The target is a bacterial SpoVT-AbrB domain-containing protein: MTSLPSKYMEYFAGTGPKEGSLAVDPGWFQLWAPDEIVGLNESYKVSEYAVGFVGFGSSGGGEMLAFDQLARVFMLPFVGMSPQYARLVAESWDEFVAKIEK

The starting binder is a nanobody, numbered sequentially along its chain: EVQLVESGGGLVQAGDSLRLSCTASGRNFRAKPHAWFRQAPGKEREFVSVIQAAAGYTDYADSVRGRFSISADSAKNTVYLQMNSLKPEDTAVYYCAVSDNPFSIGGRRPEDYDHWGQGTQVTVSS

Predicted structure:
Amino acid sequence: MTSLPSKYMEYFAGTGPKEGSLAVDPGWFQLWAPDEIVGLNESYKVSEYAVGFVGFGSSGGGEMLAFDQLARVFMLPFVGMSPQYARLVAESWDEFVAKIEK
Amino acid sequence: EVQLVESGGGLVQAGDSLRLSCTASGRNFRAKPHAWFRQAPGKEREFVSVIQAAAGYTDYADSVRGRFSISADSAKNTVYLQMNSLKPEDTAVYYCAVSDNPFSIGGRRPEDYDHWGQGTQVTVSS
């Protein structure tokens, strides 16, 4: 079962950008709508290849953006997806949003 | 069963623009790679462009980079190819294709794709 932080749901329902530049790696983000999260996580077999992560977006450069079980934001490669390749992007959703440029 | 329907082909003059559309049936549109290929008379089918919407990925053959732009409207299950600054060398039947493998990111070979449309003719006269 895929689970998203409530702050993500609130952000997506608001007027903030759902795609744009980031001040940190990976430099760009594109968010998945909450109603497509379960289907996309199933299609990419996220629960199988990256246990403990829920994908919520992409970088446009081959990385999936995902929450871990503590709602920290990571990036993982789509190809060769595994927790061992997860790289921390932000400690929380609020910190991720603070890294969005303009 | 995935079915693909191309449209938008035609006869134009060099320098003109044209937009192709490909409407896909089936599930998981956003997760699957969608590509355009083209085939000129007597030539092999060649890669033109690919988009994988959920991965935020696009790519182009060198011969069209900067002139063609691929995009998608996921609500309509439709992929577009905007072709600007058309040249006689762009004359071909254009095919859309989709892969059933969401991990086939960046596939440039026809064998990377599982389903194909019937094609739409683009003819660029000088």

All structures and outcomes here are computed predictions, and none has been checked by experiment.

## Y57H

The binder's Y57, in CDR2, only grazes the target's G60. Can a smaller histidine stand in for it? The mutant is a far poorer predicted binder and has no reliable placement on the target. So faint a contact does not explain the loss, and Y57 stays.

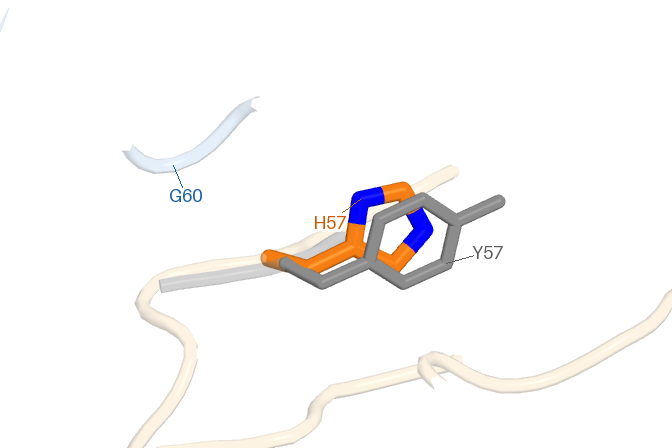
Y57H near the target's G60, with the old side chain in gray, the new one in orange and target residues in blue. Each close-up shows one of several predicted models, with close polar atoms joined by dashes; a bond that most other predictions lack is treated as absent in the text.

## A55M

The binder's A55 rests against the target's F78. What does a longer methionine do here? It is predicted to boost binding, and this mutant becomes the reference, the design that further mutations build on. M55 touches both Y44 and F78 of the target and makes a backbone hydrogen bond to S58. Other contacts shift too, but the flexible, nonpolar chain probably helps by filling space beside the two rings.

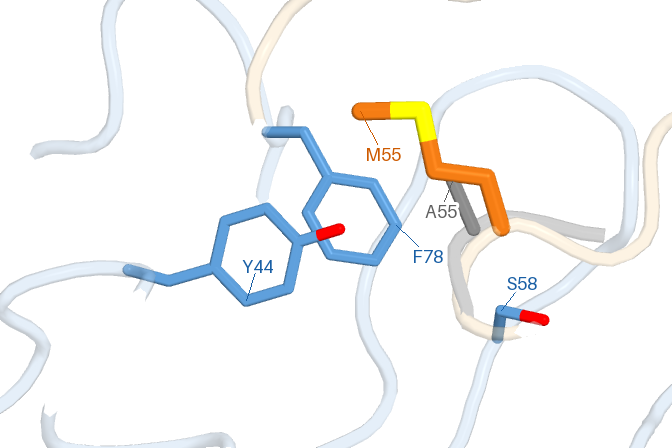
A55M with the target's Y44, S58 and F78.

## F103M

In CDR3, the binder's F103 lies against the same target pair, Y44 and F78. How does methionine fare at this position? The predicted loss is large, and no dependable binding mode emerges. These aromatic partners may need a flat, rigid ring opposite them here.

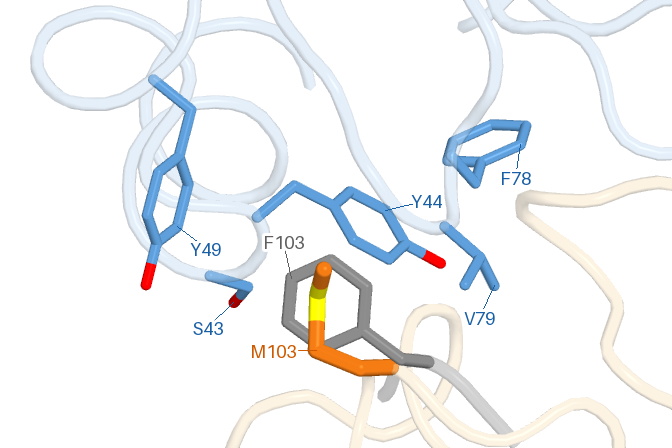
F103M with the target's Y44, Y49 and F78.

## G56Q

The binder's G56 brushes the target's Q30, S58 and G60. What if it gains glutamine's polar side chain? The mutation is predicted to diminish binding sharply, leaving the complex uncertain. Glutamine may be too long for the space.

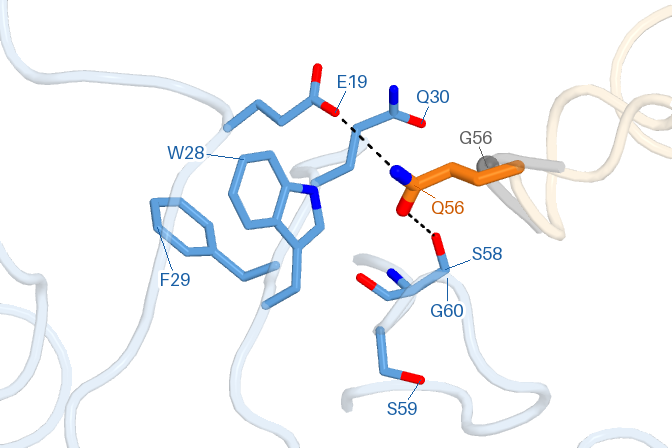
G56Q with the target's Q30, S58 and G60.

## G56E

Does a charged glutamate behave differently in place of G56, beside the same target residues? It too brings a large predicted loss, with no trustworthy pose. Since neutral glutamine also does badly, their shared length is a likelier cause than charge alone.

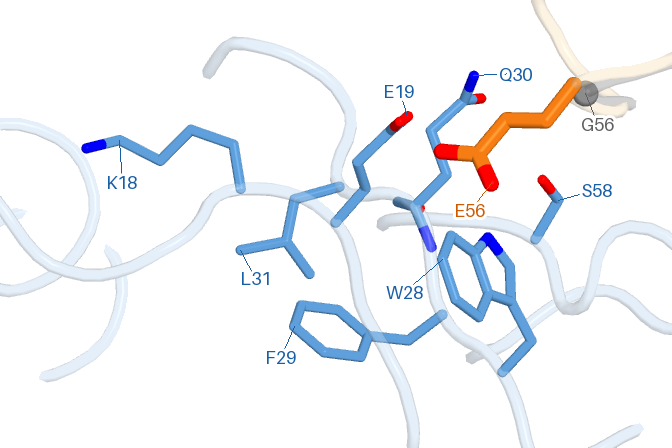
G56E laid onto the earlier design's pose, with the target's E19, Q30 and S58.

## M55W

The binder's M55 contacts the target's Y44 and F78 and has a backbone bond to S58. What happens with tryptophan among these aromatics? The mutant is a much poorer predicted binder and cannot be placed with confidence. The rigid double ring probably overfills the available space.

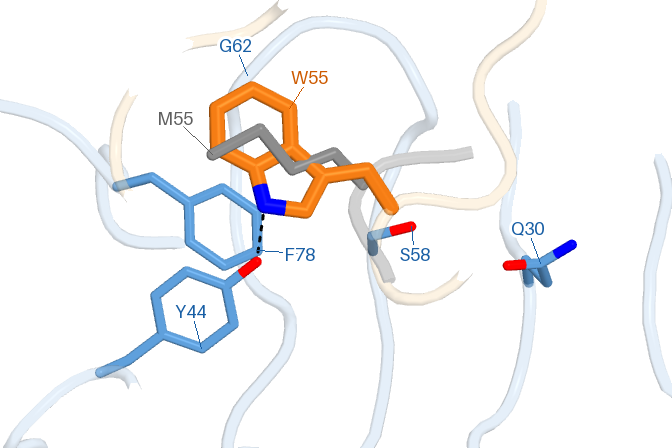
M55W with the target's Y44, S58 and F78.

## M55I

Isoleucine is nonpolar and about methionine's size. Can it take over M55's place against the target's Y44 and F78? The result is a predicted loss. I55 keeps both contacts and the bond to S58, but the binder's P102 loses a backbone hydrogen bond to Y44. Branching close to the backbone may make the fit less adaptable.

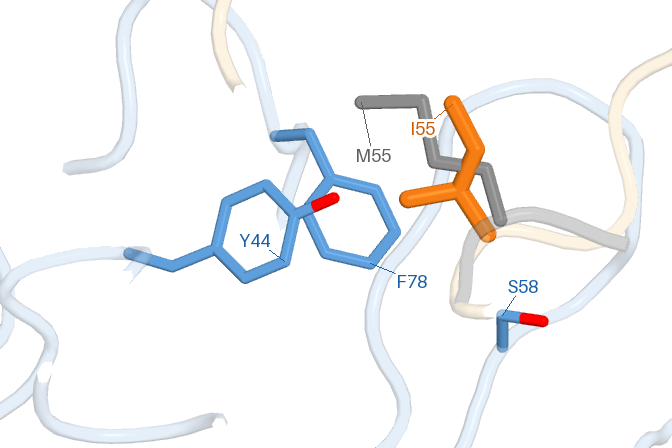
M55I with the target's Y44, S58 and F78.

## A54E

The binder's A54 makes backbone hydrogen bonds to the target's W32 and S58 and leans on Y44. How is glutamate received here? It is predicted to diminish binding, and the docking becomes uncertain. A larger, charged group probably suits this close, largely aromatic setting poorly.

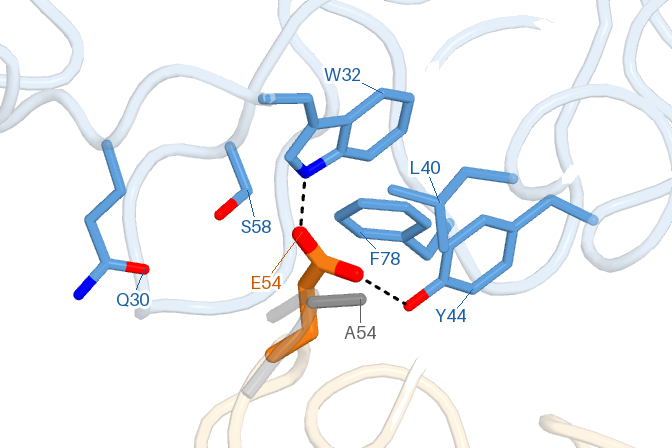
A54E with the target's W32, L40, Y44 and S58.

## G56T

The reference still has G56, in faint contact with the target's Q30, S58 and G60. What does threonine do there? It gives a predicted gain and joins the reference. T56 hydrogen-bonds to Q30 and S58 and sits against Q30 and G60, although the binder's A54 loses its bond to S58 and M55 its contact with Y44. A short side chain with a hydroxyl seems to reach polar partners where longer ones do not fit.

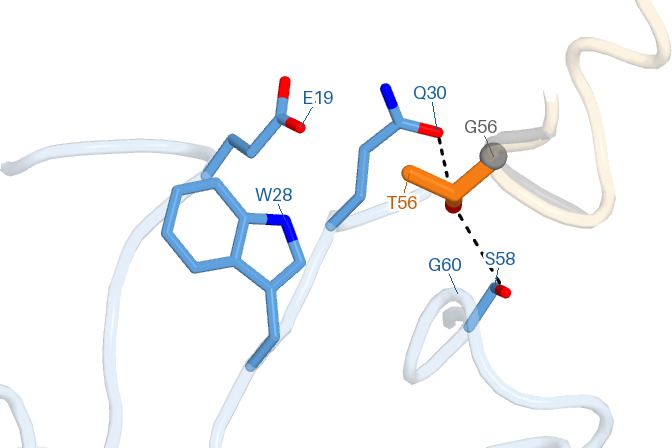
G56T with the target's Q30, S58 and G60.

## Q52N

The binder's Q52 hydrogen-bonds to the target's Y44. Will asparagine, the same amide on a chain one carbon shorter, serve as well? Predicted binding falls steeply, and no reliable pose is found. The shorter reach may leave the amide unable to meet Y44 or support its own loop.

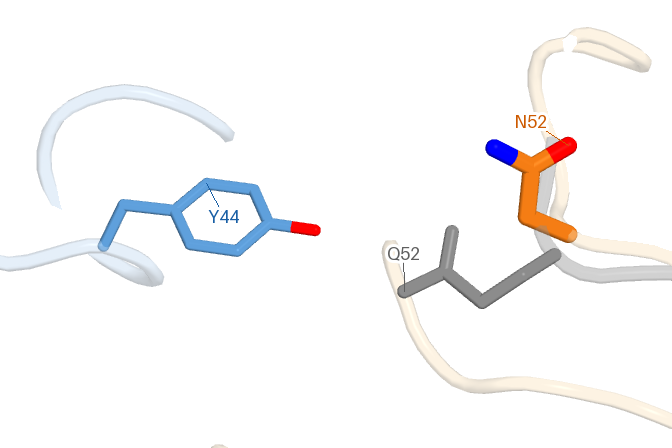
Q52N laid onto the earlier design's pose, with the target's Y44.

## R30K

In CDR1, the binder's R30 forms a salt bridge with the target's E36, hydrogen-bonds to its Q30, and lies along W32, E36 and L40. What follows from a switch to lysine? The mutant is a better predicted binder and becomes the reference. K30 keeps the salt bridge and the packing against E36 and L40, but gives up Q30 and W32. The contacts alone do not explain the gain, though a slimmer cation may fit more easily.

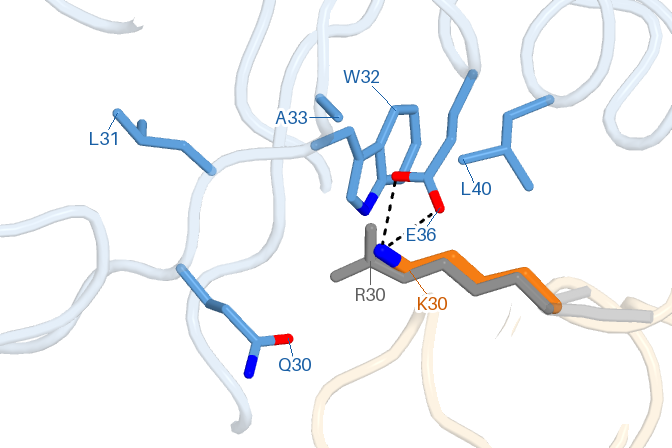
R30K with the target's Q30, W32, E36 and L40.

## I105T/R108T/P110E

The binder's I105, R108 and P110, all in CDR3, make no lasting contact with the target in the reference. Do two threonines and a glutamate make a difference? Predicted binding is essentially unchanged, so the reference stands. The new residues also stay clear of the target, which probably explains why the shift in charge matters little.

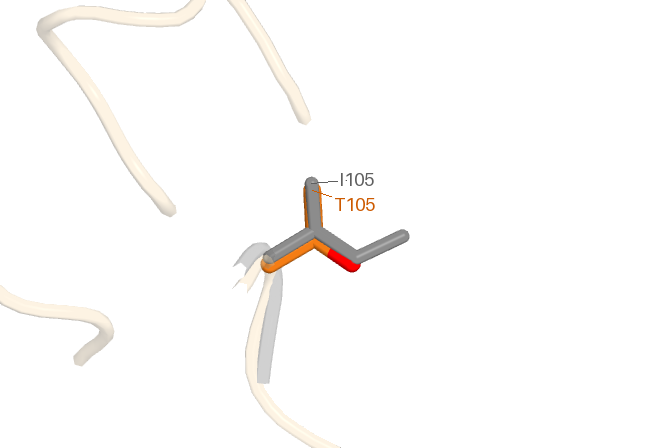
I105T, with no target residue close enough to be drawn.

## T58R

The binder's T58 has no steady partner on the target. Does arginine's positive charge matter against this acidic protein? The prediction stays about level, and the mutation is not kept. R58 finds no partner either, suggesting that charge at this spot adds little.

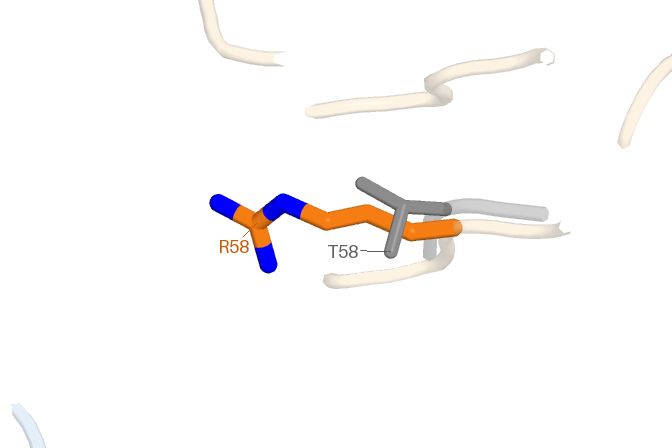
T58R, with no target residue near enough to show.

## A53G/P102M/F103Y

The binder's A53 skims the target's Q30, P102 meets Y44 through packing and a backbone hydrogen bond, and F103 touches Y44 and F78. What if they become glycine, methionine and tyrosine together? The combination is predicted to diminish binding. G53 still skims Q30, M102 trades Y44 for the target's S43, and Y103 keeps Y44 and bonds to the S43 backbone but leaves F78. Reduced aromatic packing may be the cause, though no single mutation can be blamed.

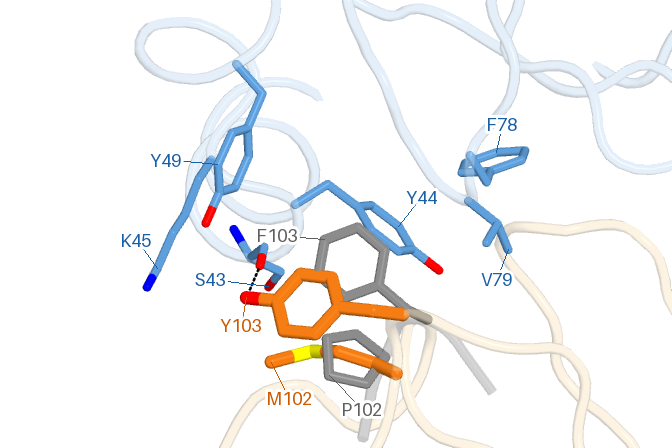
F103Y and P102M with the target's S43, Y44, Y49 and F78.

## S104L

The binder's S104 is next to F103 but has no stable target contact. Can leucine extend the nonpolar patch? Predicted binding hardly moves, and serine stays. L104 makes no steady contact either, so its extra surface apparently goes unused.

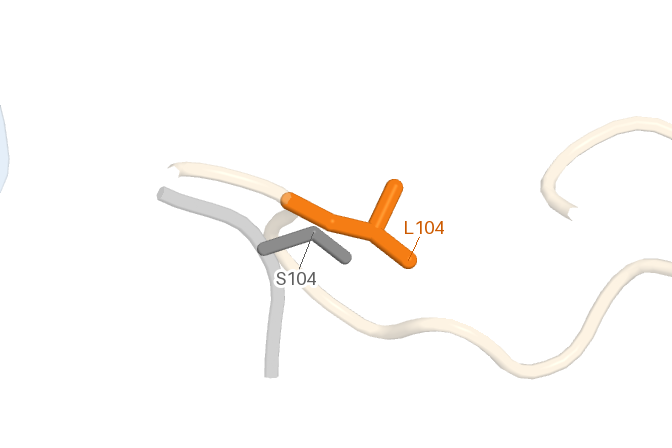
S104L, with no target residue within drawing range.

## A53V

The binder's A53 only just reaches the target's Q30. What does valine's added bulk bring? The mutant is a poorer predicted binder. V53 has the same marginal contact, so the cause is unclear, although branching might strain the CDR2 loop.

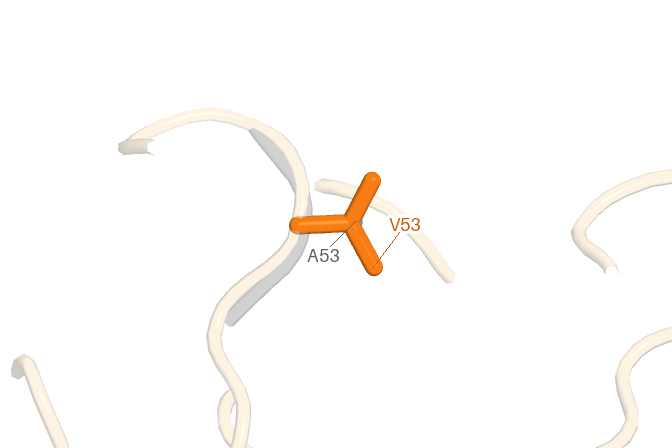
A53V, with no target residue close enough to appear.

## N101D/I105T/G107R

None of the binder's N101, I105 and G107 touches the target consistently. How does CDR3 respond to aspartate, threonine and arginine in their places? Together they are predicted to boost binding, and all three enter the reference. They make no steady target contacts themselves, but the binder's F103 now reaches the target's Y49. The set may reshape the loop, and the credit cannot be divided among its members.

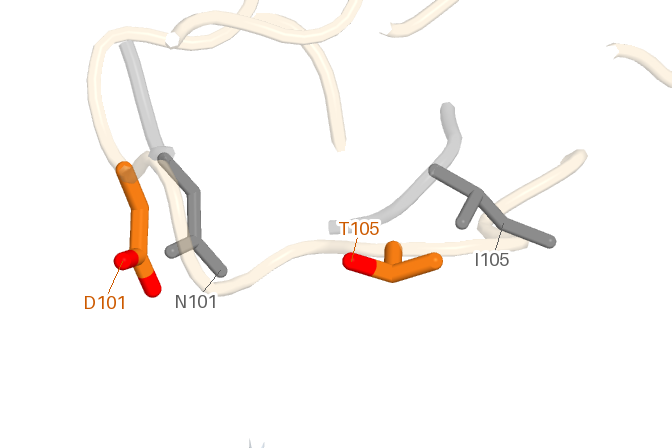
I105T and N101D, with no target residue near enough to be drawn.

## A31R

The binder's A31 nestles against the target's Y44 and makes a backbone hydrogen bond to it. What does arginine do here, with the target's acidic E36 nearby? The predicted loss is large, and the binder has no well-defined placement. The long side chain probably prevents the close approach that the backbone bond requires.

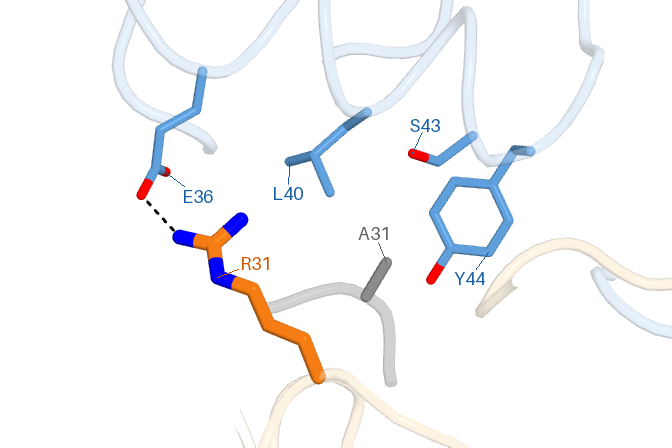
A31R with the target's E36, L40, S43 and Y44.

## M55S

In the reference, M55 lies against the target's Y44 and F78. How does a small, polar serine compare? It is predicted to diminish binding greatly. S55 touches only F78, the binder's A31 loses its hold on Y44, and A54 leaves the target's L40, although Q52 gains a hydrogen bond to Y44. Removing nonpolar bulk seems to loosen the surrounding interface as well.

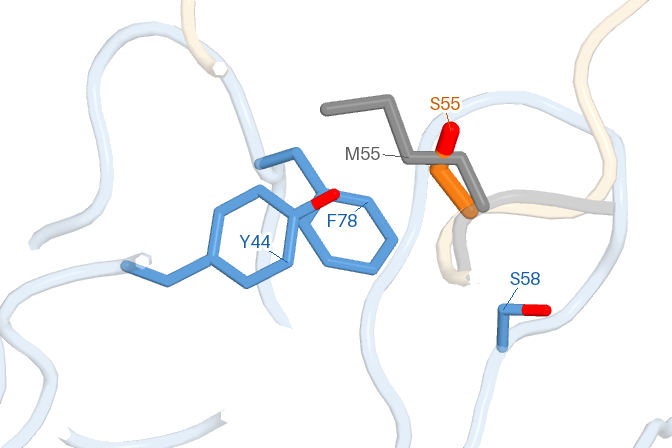
M55S with the target's Y44, S58 and F78.

## What the target wants

The best design carries R30K/A55M/G56T/N101D/I105T/G107R and is a far better predicted binder than the start, with a confidently modelled interface.

Its sequence is: EVQLVESGGGLVQAGDSLRLSCTASGRNFKAKPHAWFRQAPGKEREFVSVIQAAMTYTDYADSVRGRFSISADSAKNTVYLQMNSLKPEDTAVYYCAVSDDPFSTGRRRPEDYDHWGQGTQVTVSS

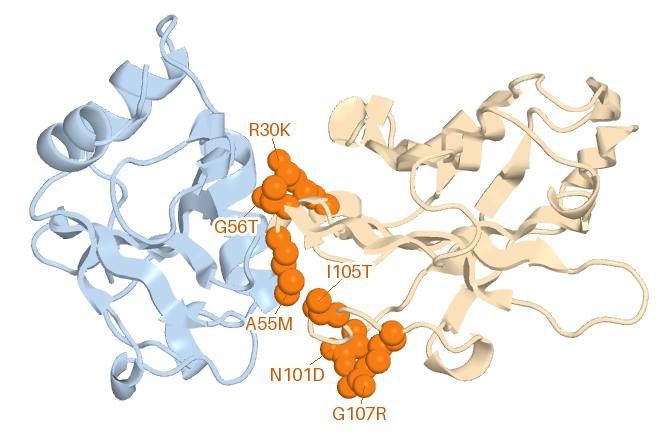
The whole final complex, with the target in pale blue, the binder in pale orange and side chains that differ from the start as orange spheres.

The predictions favor a binder that covers the target's Y44 and F78 with closely fitted nonpolar groups. All three binder loops converge on Y44, through A31, A54, M55, P102 and F103. Flexible methionine is preferred at 55 over the smaller, branched and bulkier alternatives tried, and phenylalanine is preferred at 103. Small alanines suit 31 and 54, where backbone hydrogen bonds hold the chains close.

Around this core, the predictions favor polar side chains of a particular length: lysine at 30 for the target's E36, threonine at 56 for its Q30 and S58, and glutamine at 52. The binder's N28 adds a hydrogen bond to the target's S43.

They disfavor long, charged residues at 31 and 54 and long, polar ones at 56. Light contact is no guarantee that a position is free to change, since the binder's A53 and Y57 both do better than their replacements. Mutations away from the target mostly leave predicted binding alone, though one CDR3 combination helps, perhaps by improving how F103 meets the aromatic patch.